The target is a HEPN AbiU2-like domain-containing protein from an unclassified Methylophaga.

Target sequence: MSKQLAPYPEKLARCMVNYQFLEEGLRFCLYRCHTLIQLRILSSLPYEVPLKTIDESSLPRLIELFKPFSRNESLIQKLRLVNNHRDSLAHDGGLIQTGDNKAENEKAQEAFLVEAEECAAMIKEEAVFIDQQLIQEYRRLKQSNALPEIDIIPPL

Starting minibinder sequence: MKAYVRFSDDPNKVIVDFIDGDDRETIVIERRDATLKGLSYLRERFDSDQAWYRFVAAVQFHLYLRS

This is the structural model for those sequences.
């Protein structure tokens, strides 16, 4: 994103895209976690990936839905902090919580971007790990001619 | 209309399917174009800023996984 025109409004838009980025990362992970469960359980029990719930949930709900699948408590805690910053950024417009409008807003936006990047890196690690497990299970079932019908394409 | 973002065989590209009932349009987005500015020609396909930002984020996340 460019910061040359109206840096505050463009940086705020970048923060909002980065916030959606974390949501999409968690949705990606959740779709794959549930698909892995589906692959492993369909021979015994019916199982549907909760596509609508995952698609329609906002960041605070997505964090809690993902927590049982993650071994990284630091990621969960950082995501909760990032979600709290979303409220501050959207609600404050830079005026209410810090006193100094422009300088404090820019500092908060920069801190948010740093935290979001750290979360994104950890989400990428989770996503890669989950996807490796899913690919391995898919290949195993296909090779033994036991591949069930699964939900293939998660919604955005 | 719904937009579905998926991986390409090329890690520097992302495939997007726009589906509207029976109508389907598939486009390829290159990594260099995966920004708010670079994707702006698609903005009108989305009903809200939230849907737009979500789409851009989904494109960026798919590329991020392949970086």
């Amino acid at each position: 994103m460019s910061k040359q025109l109206a840096p505050y409004p463009e940086k705020l838009a970048r923060c909002m895209v980065n916030y959606q980025f974390l949501e999409e990362g968690l949705r990606f992970c959740l779709y794959r976690c549930h698909t892995l469960i589906q692959l492993r359980i369909l021979s015994s029990l019916p199982y549907e990936v909760p596509l609508k719930t995952i698609d329609e949930s906002s960041l605070p709900r997505l964090i809690e839905l993902f927590k049982p699948f993650s071994r990284n408590e630091s990621l969960i805690q950082k995501l909760r902090l990032v979600n709290n910053h979303r409220d501050s950024l959207a609600h404050d417009g830079g005026l209410i919580q810090t006193g100094d409008n422009k300088a404090e807003n820019e500092k908060a936006q920069e801190a948010f971007l740093v935290e979001a990047e750290e979360c994104a890196a950890m989400i990428k690690e989770e996503a890669v790990f989950i996807d490796q497990q899913l690919i391995q299970e898919y290949r195993r079932l296909k090779q033994s001619n036991a591949l069930p019908e699964i939900d293939i394409i998660p919604p955005l | 209309m719904k937009a579905y973002v998926r991986f390409s065989d090329d890690p520097n590209k992302v495939i997007v399917d726009f589906i509207d009932g029976d109508d389907r349009e598939t486009i390829v987005i290159e990594r260099r174009d995966a920004t708010l500015k670079g994707l702006s020609y698609l903005r009108e396909r989305f009903d809200s800023d939230q849907a737009w930002y979500r789409f851009v984020a989904a494109v960026q996340f798919h590329l991020y996984l392949r970086s």

All structures and binding effects described here are computed rather than measured, and they may be mistaken.

## Design 1: Position 61

The first substitution is binder Phe61 to Asn, in the second helix, where the ring lies against target Phe21, Gly25, Phe28 and Ile123. Predicted affinity is far lower, and the binder can no longer be placed reliably on the target. Gly25 has no side chain and probably leaves a hollow among these hydrophobic residues, which a phenyl ring fills and a small polar amide cannot.

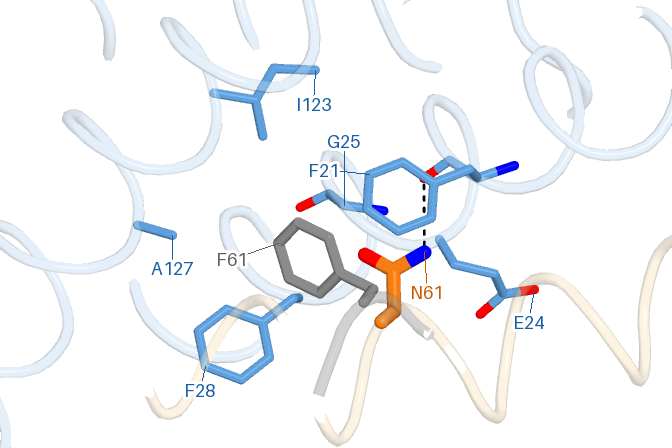
Phe61 to Asn near target Phe21, Gly25, Phe28 and Ile123, with the old side chain gray, the new one orange and target residues blue. Each close-up shows one of several predicted models, with close polar atoms joined by dashes; only those that persist from model to model count as bonds in the text.

## Design 2: Position 64

Binder Tyr64 to Trp replaces a residue that rests on target Phe21, Ala120 and Lys124 and hydrogen bonds to the backbone of Ala121. The design ranks lower. Trp keeps the packing and a backbone hydrogen bond to Lys124, but touches Ala121 without bonding to it. The bulkier ring may fit less well, with no hydrogen bond to compensate.

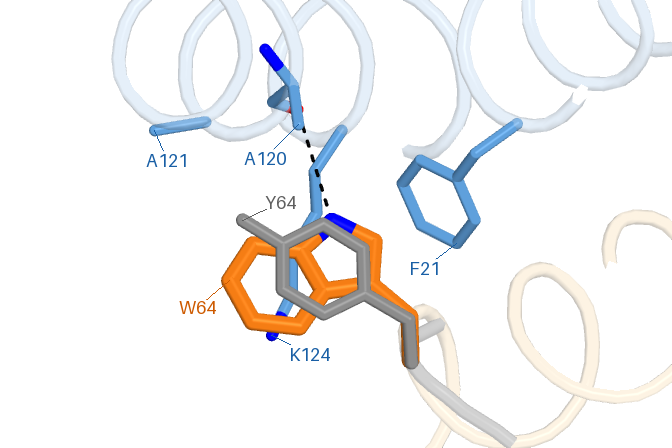
Tyr64 to Trp beside target Phe21, Ala120, Ala121 and Lys124.

## Design 3: Positions 62 and 64

This design combines binder His62 to Ile with Tyr64 to Phe. His62 only grazes target Phe28, while Tyr64 reaches Ala121 as before. Predicted binding is reduced. Ile62 makes no lasting contact, and Phe64 packs like Tyr but lacks the hydroxyl to bond with Ala121. Either substitution could be responsible.

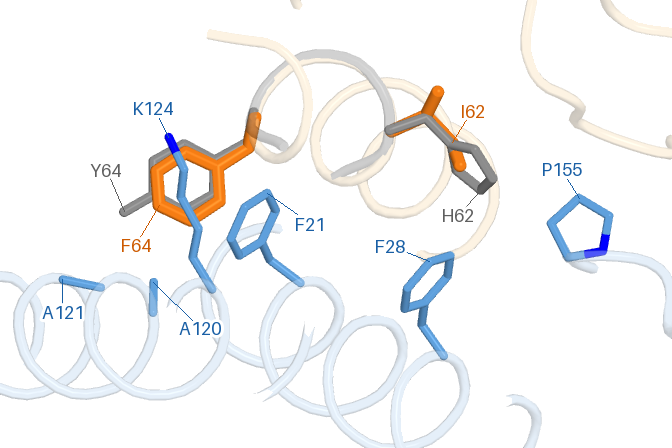
His62 to Ile and Tyr64 to Phe, with target Phe21, Phe28, Ala121 and Lys124.

## Design 4: Position 37

Binder Lys37 to Glu reverses the charge of a loop residue that has no steady contact with the target. The substitution is computed to be strongly favorable, and this becomes the working design.

Glu37 makes no steady contact either, although binder Tyr53 now reaches target Ala13 and binder Arg54 reaches Gln20. These small additions do not readily explain so large a gain. One possibility is that a negative charge suits the vicinity of target Arg14 better than a positive one.

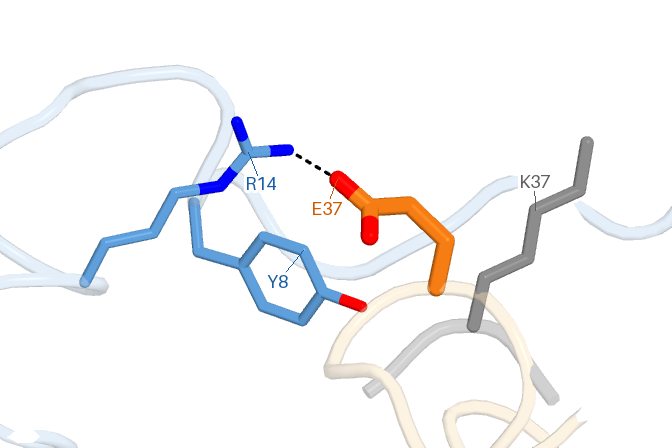
Lys37 to Glu, with target Tyr8 and Arg14.

## Design 5: Position 7

Binder Phe7 to Ile alters a loop residue that touches both target Phe28 and Leu156, the last residue of the target chain. This design ranks far lower than the working design. Ile keeps Phe28 but loses Leu156, and binder Leu36 and Tyr53 both part from target Ala13. The shorter, branched side chain probably cannot span the gap that the ring bridges, so hydrophobicity alone seems insufficient here.

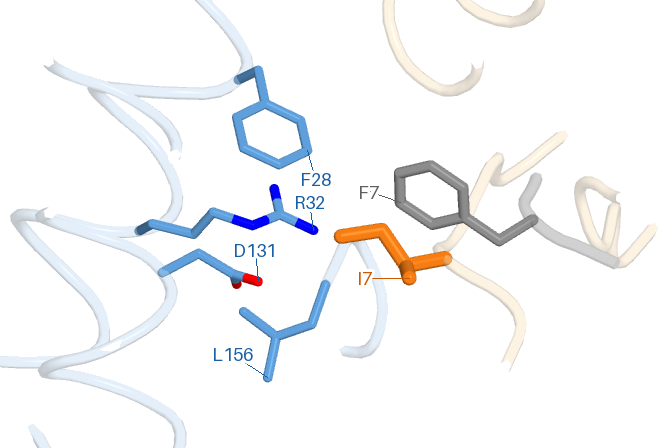
Phe7 to Ile near target Phe28 and Leu156.

## Design 6: Position 65

The substitution is binder Leu65 to Gln, near the end of the second helix, where Leu lies against target Phe28 and Lys124. Predicted binding is sharply reduced, and no dependable bound arrangement emerges. Gln is similar in size, so the likely cost is placing a polar amide against an aromatic surface that Leu shields from water.

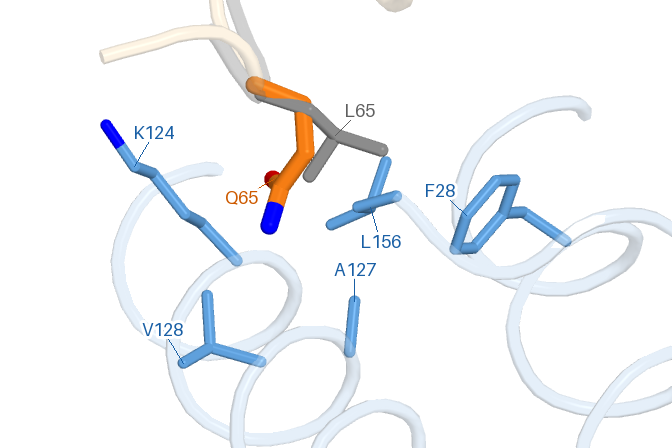
Leu65 to Gln, overlaid on the earlier pose, with target Phe28, Lys124 and Leu156.

## Design 7: Positions 64 and 65

Binder Tyr64 to Trp is now paired with Leu65 to Lys. The original residues together cover target Phe21, Phe28, Ala120 and Lys124. The pair is computed to be unfavorable.

Lys65 stays on Phe28 and forms a salt bridge with target Asp131. However, Trp64 loses Ala120 and the hydrogen bonds to Ala121 and Lys124, and binder Ser67 also releases Lys124. The new charge pair apparently does not make up for the loosened helix end. Trp64 is already unfavorable alone, so the effect of Lys65 is uncertain.

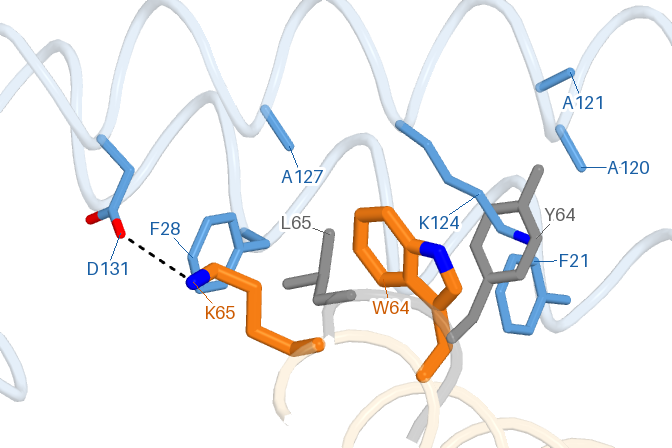
Tyr64 to Trp and Leu65 to Lys, with target Phe21, Phe28, Lys124 and Asp131.

## Design 8: Positions 53 and 57

Binder Tyr53 to Lys and Ala57 to Gly change neighboring turns of the second helix. Tyr53 covers target Ala13, Met16 and Val17, and Ala57 sits against Gln20 and Phe21. Predicted affinity is lower.

The binder shifts on the target: Lys53 finds no stable partner, Gly57 only brushes Gln20 and Glu24, and binder Leu36 leaves Ala13 and Val17. Lost hydrophobic cover is a plausible cause, as is the tendency of Gly to destabilize helices, and the two cannot be separated here.

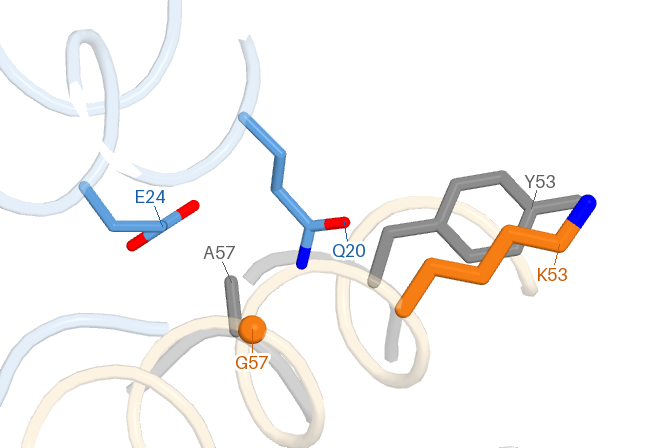
Tyr53 to Lys and Ala57 to Gly, with target Gln20 and Glu24 and the old binder overlaid on the new pose.

## Design 9: Positions 50 and 56

The substitutions are binder Gln50 to Tyr and Val56 to Tyr. Gln50 scarcely reaches target Gln20, while Val56 rests on Val17. The result ranks lower. Tyr50 only skims Gln20 and Arg27, and Tyr56 gains no partner beyond Val17. Binder Leu36 loses Ala13 and Val17, and Tyr53 loses Ala13, which suggests that the added bulk displaces useful packing.

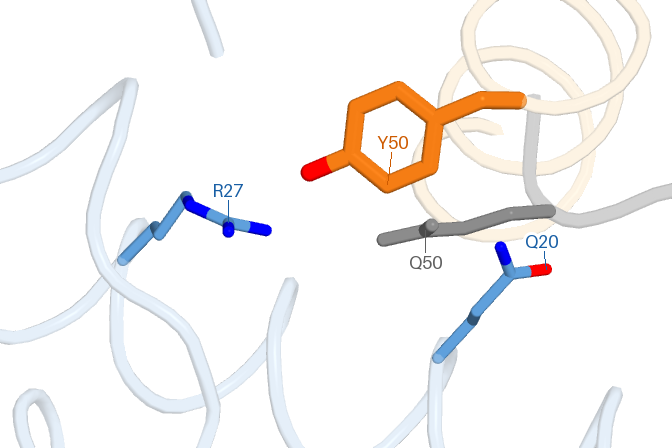
Gln50 to Tyr near target Gln20 and Arg27.

## Design 10: Positions 50 and 52

Binder Gln50 to Leu accompanies Trp52 to Gln. Gln50 lies at the fringe of target Gln20, and Trp52 has no persistent target contact. Predicted binding is reduced. Leu50 packs more fully on Gln20 and Gln52 stays off the target, but the same contacts with Ala13 and Val17 disappear as in Design 9. Trp52 may support the binder's own fold, although both designs also change position 50.

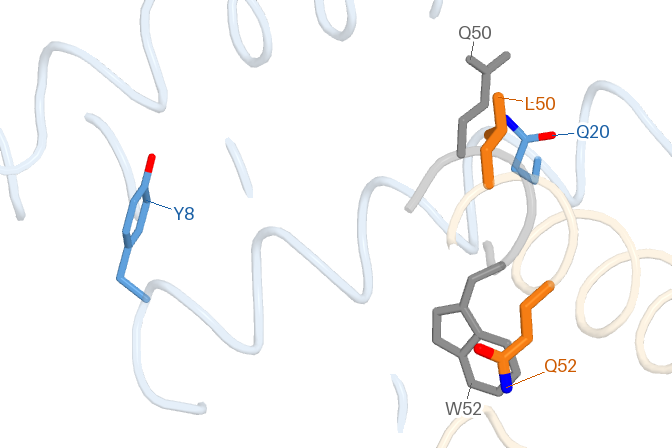
Gln50 to Leu and Trp52 to Gln, with target Tyr8 and Gln20.

## Design 11: Positions 62 and 64

This design makes binder His62 to Arg and Tyr64 to Met. In the working design, His62 has no steady partner, and Tyr64 contacts target Phe21, Ala120, Ala121 and Lys124. Predicted affinity is higher, and both substitutions join Glu37 in the new working design.

Arg62 forms a salt bridge with target Glu24, taking over from binder Arg54, which keeps its bridge to Asp55. Met64 retains Phe21 and Lys124 but gives up both alanines, and binder Phe61 trades Ile123 for Glu24. Giving each acidic residue its own arginine may account for the gain, though this design alone cannot assign the credit.

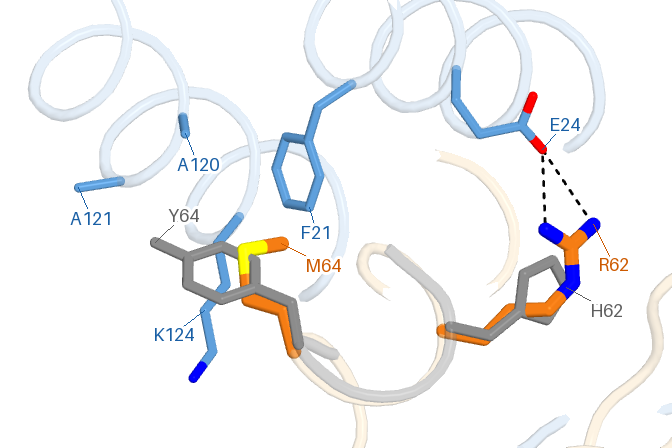
His62 to Arg and Tyr64 to Met, with target Phe21, Glu24 and Lys124.

## Design 12: Positions 10 and 53

Binder Asp10 to Asn changes a loop residue with no regular target contact, and Tyr53 to Phe removes the hydroxyl from the ring on target Ala13, Met16 and Val17. Predicted binding is essentially unchanged, so neither is kept. Asn10 remains unengaged, while Phe53 preserves the packing and adds target Tyr8. The ring, more than its hydroxyl, appears to serve this patch.

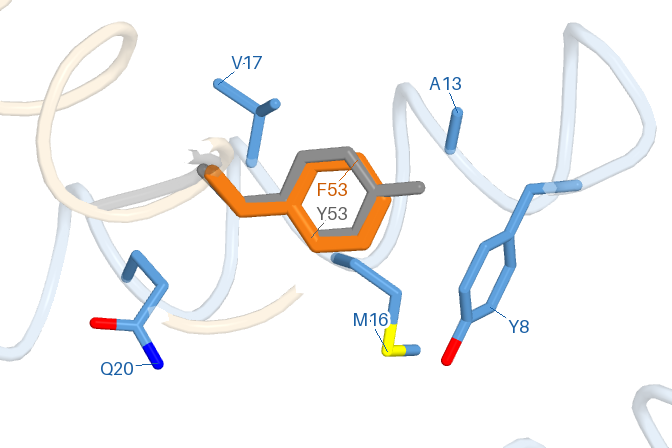
Tyr53 to Phe near target Tyr8, Ala13, Met16 and Val17.

## Design 13: Positions 50 and 64

Binder Gln50 to Thr is combined with Met64 to Val. Gln50 lightly touches target Gln20, and Met64 lies on Phe21 and Lys124. The design ranks about level with the working design, which stays in place. Both new residues reproduce the old contacts, including the hydrogen bond from position 64 to Lys124. That bond uses the binder's backbone, which may help explain why a smaller side chain suffices.

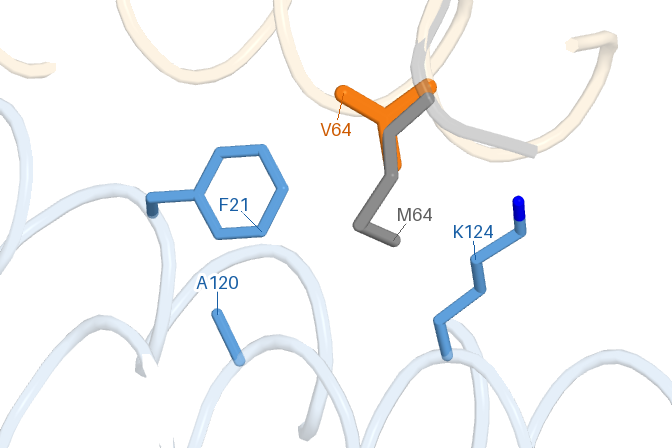
Met64 to Val beside target Phe21, Ala120 and Lys124.

## Design 14: Positions 54 and 61

The substitutions are binder Arg54 to Ser and Phe61 to Tyr. Arg54 touches target Gln20 and holds Asp55 through a salt bridge and a hydrogen bond to its backbone, while Phe61 covers Phe21, Glu24, Gly25 and Phe28. The combination is computed to be strongly unfavorable, leaving the binder's position unresolved. Ser cannot supply the reach or charge of Arg, and Tyr may force a hydroxyl into a snug nonpolar site. Either could cause the drop.

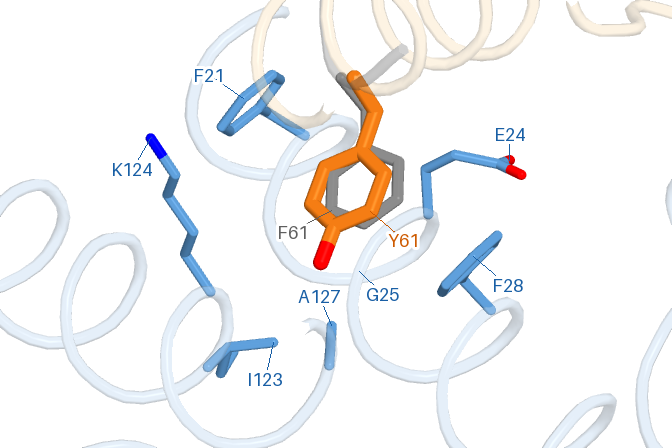
Phe61 to Tyr among target Phe21, Glu24, Gly25 and Phe28.

## Design 15: Position 64

Binder Met64 to Tyr restores the starting residue where Met contacts target Phe21 and Lys124. Predicted affinity is about the same, and Met is retained. Tyr recovers its packing on Ala120 and its hydrogen bond to Ala121 without a net benefit. Because this design differs from Design 4 only by Arg62, it points to that arginine as the source of the gain in Design 11.

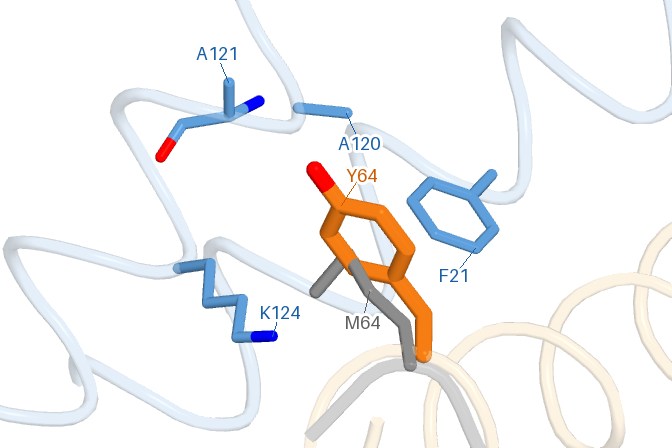
Met64 to Tyr, with target Phe21, Ala120, Ala121 and Lys124.

## Design 16: Positions 61 and 65

Binder Phe61 to Met and Leu65 to Tyr replace two residues that share target Phe28. Phe61 also covers Phe21, Glu24 and Gly25, and Leu65 now reaches Leu156. The design ranks lower.

Met61 loses Gly25, while Tyr65 exchanges Leu156 for Ala127 and a hydrogen bond to Asp131. The salt bridge to Glu24 passes from binder Arg62 back to Arg54. Poorer filling over Gly25 and the disengaged Arg62 may both outweigh the new hydrogen bond.

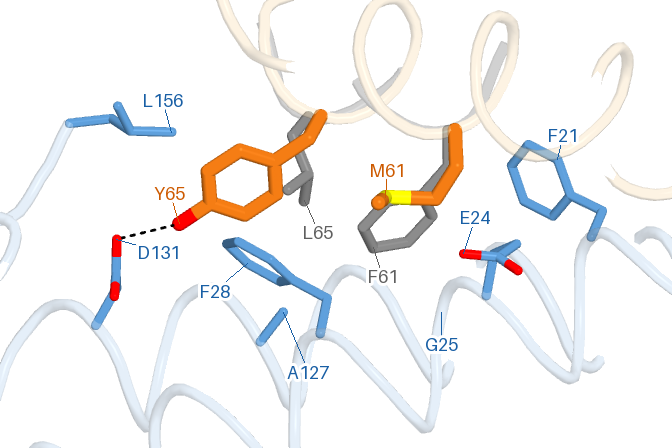
Phe61 to Met and Leu65 to Tyr, with target Gly25, Phe28, Asp131 and Leu156.

## Design 17: Positions 36 and 65

Binder Leu36 to Trp is paired with Leu65 to Arg. Leu36 nestles against target Ala13, Arg14 and Val17, and Leu65 against Phe28 and Leu156. Predicted affinity is much lower, with no credible placement of the binder. Trp may be too large for its site, and Arg brings charge to a nonpolar patch, but neither is tested alone.

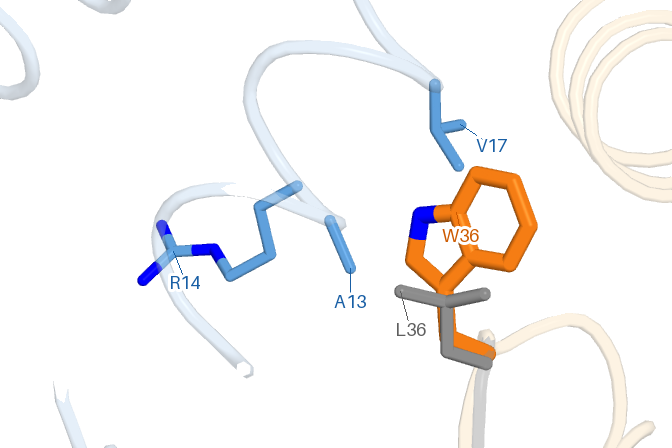
Leu36 to Trp, overlaid on the earlier pose, with target Ala13, Arg14 and Val17.

## Final design and target preferences

The best design overall is Design 11, which carries Lys37 to Glu, His62 to Arg and Tyr64 to Met. It ranks far higher than the starting binder, and its interface is predicted with confidence.

Final sequence: MKAYVRFSDDPNKVIVDFIDGDDRETIVIERRDATLEGLSYLRERFDSDQAWYRFVAAVQFRLMLRS

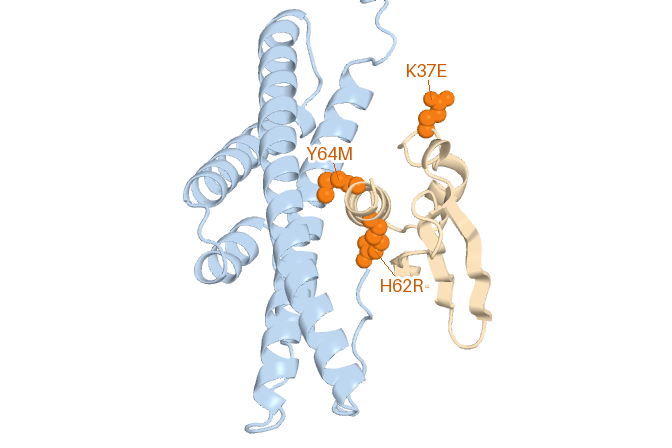
The final complex, with the target pale blue, the binder pale orange and side chains that differ from the start as orange spheres.

The predictions favor a hydrophobic center on target Phe21, Gly25 and Phe28, with Phe at binder position 61, Leu at 65 and Phe at 7 reaching across to target Leu156. A second patch, around target Ala13, Met16 and Val17, is served by binder Leu36, Val56 and either Tyr or Phe at 53, with Ala57 close against Gln20 and Phe21.

Around this packing, the predictions favor Arg at binder position 62 for target Glu24, and Glu over Lys at 37, despite its lack of direct contact. Binder Arg54 pairs with target Asp55 and appears worth keeping, although it is never changed alone. Position 64 is more permissive, accepting Tyr, Met and apparently Val.

The predictions argue against small polar residues at 61, polar replacements at 65, a shorter side chain at 7 and Trp at 64. Paired substitutions also suggest avoiding extra bulk near target Val17, and trading hydrophobic packing for a new polar contact with Asp131.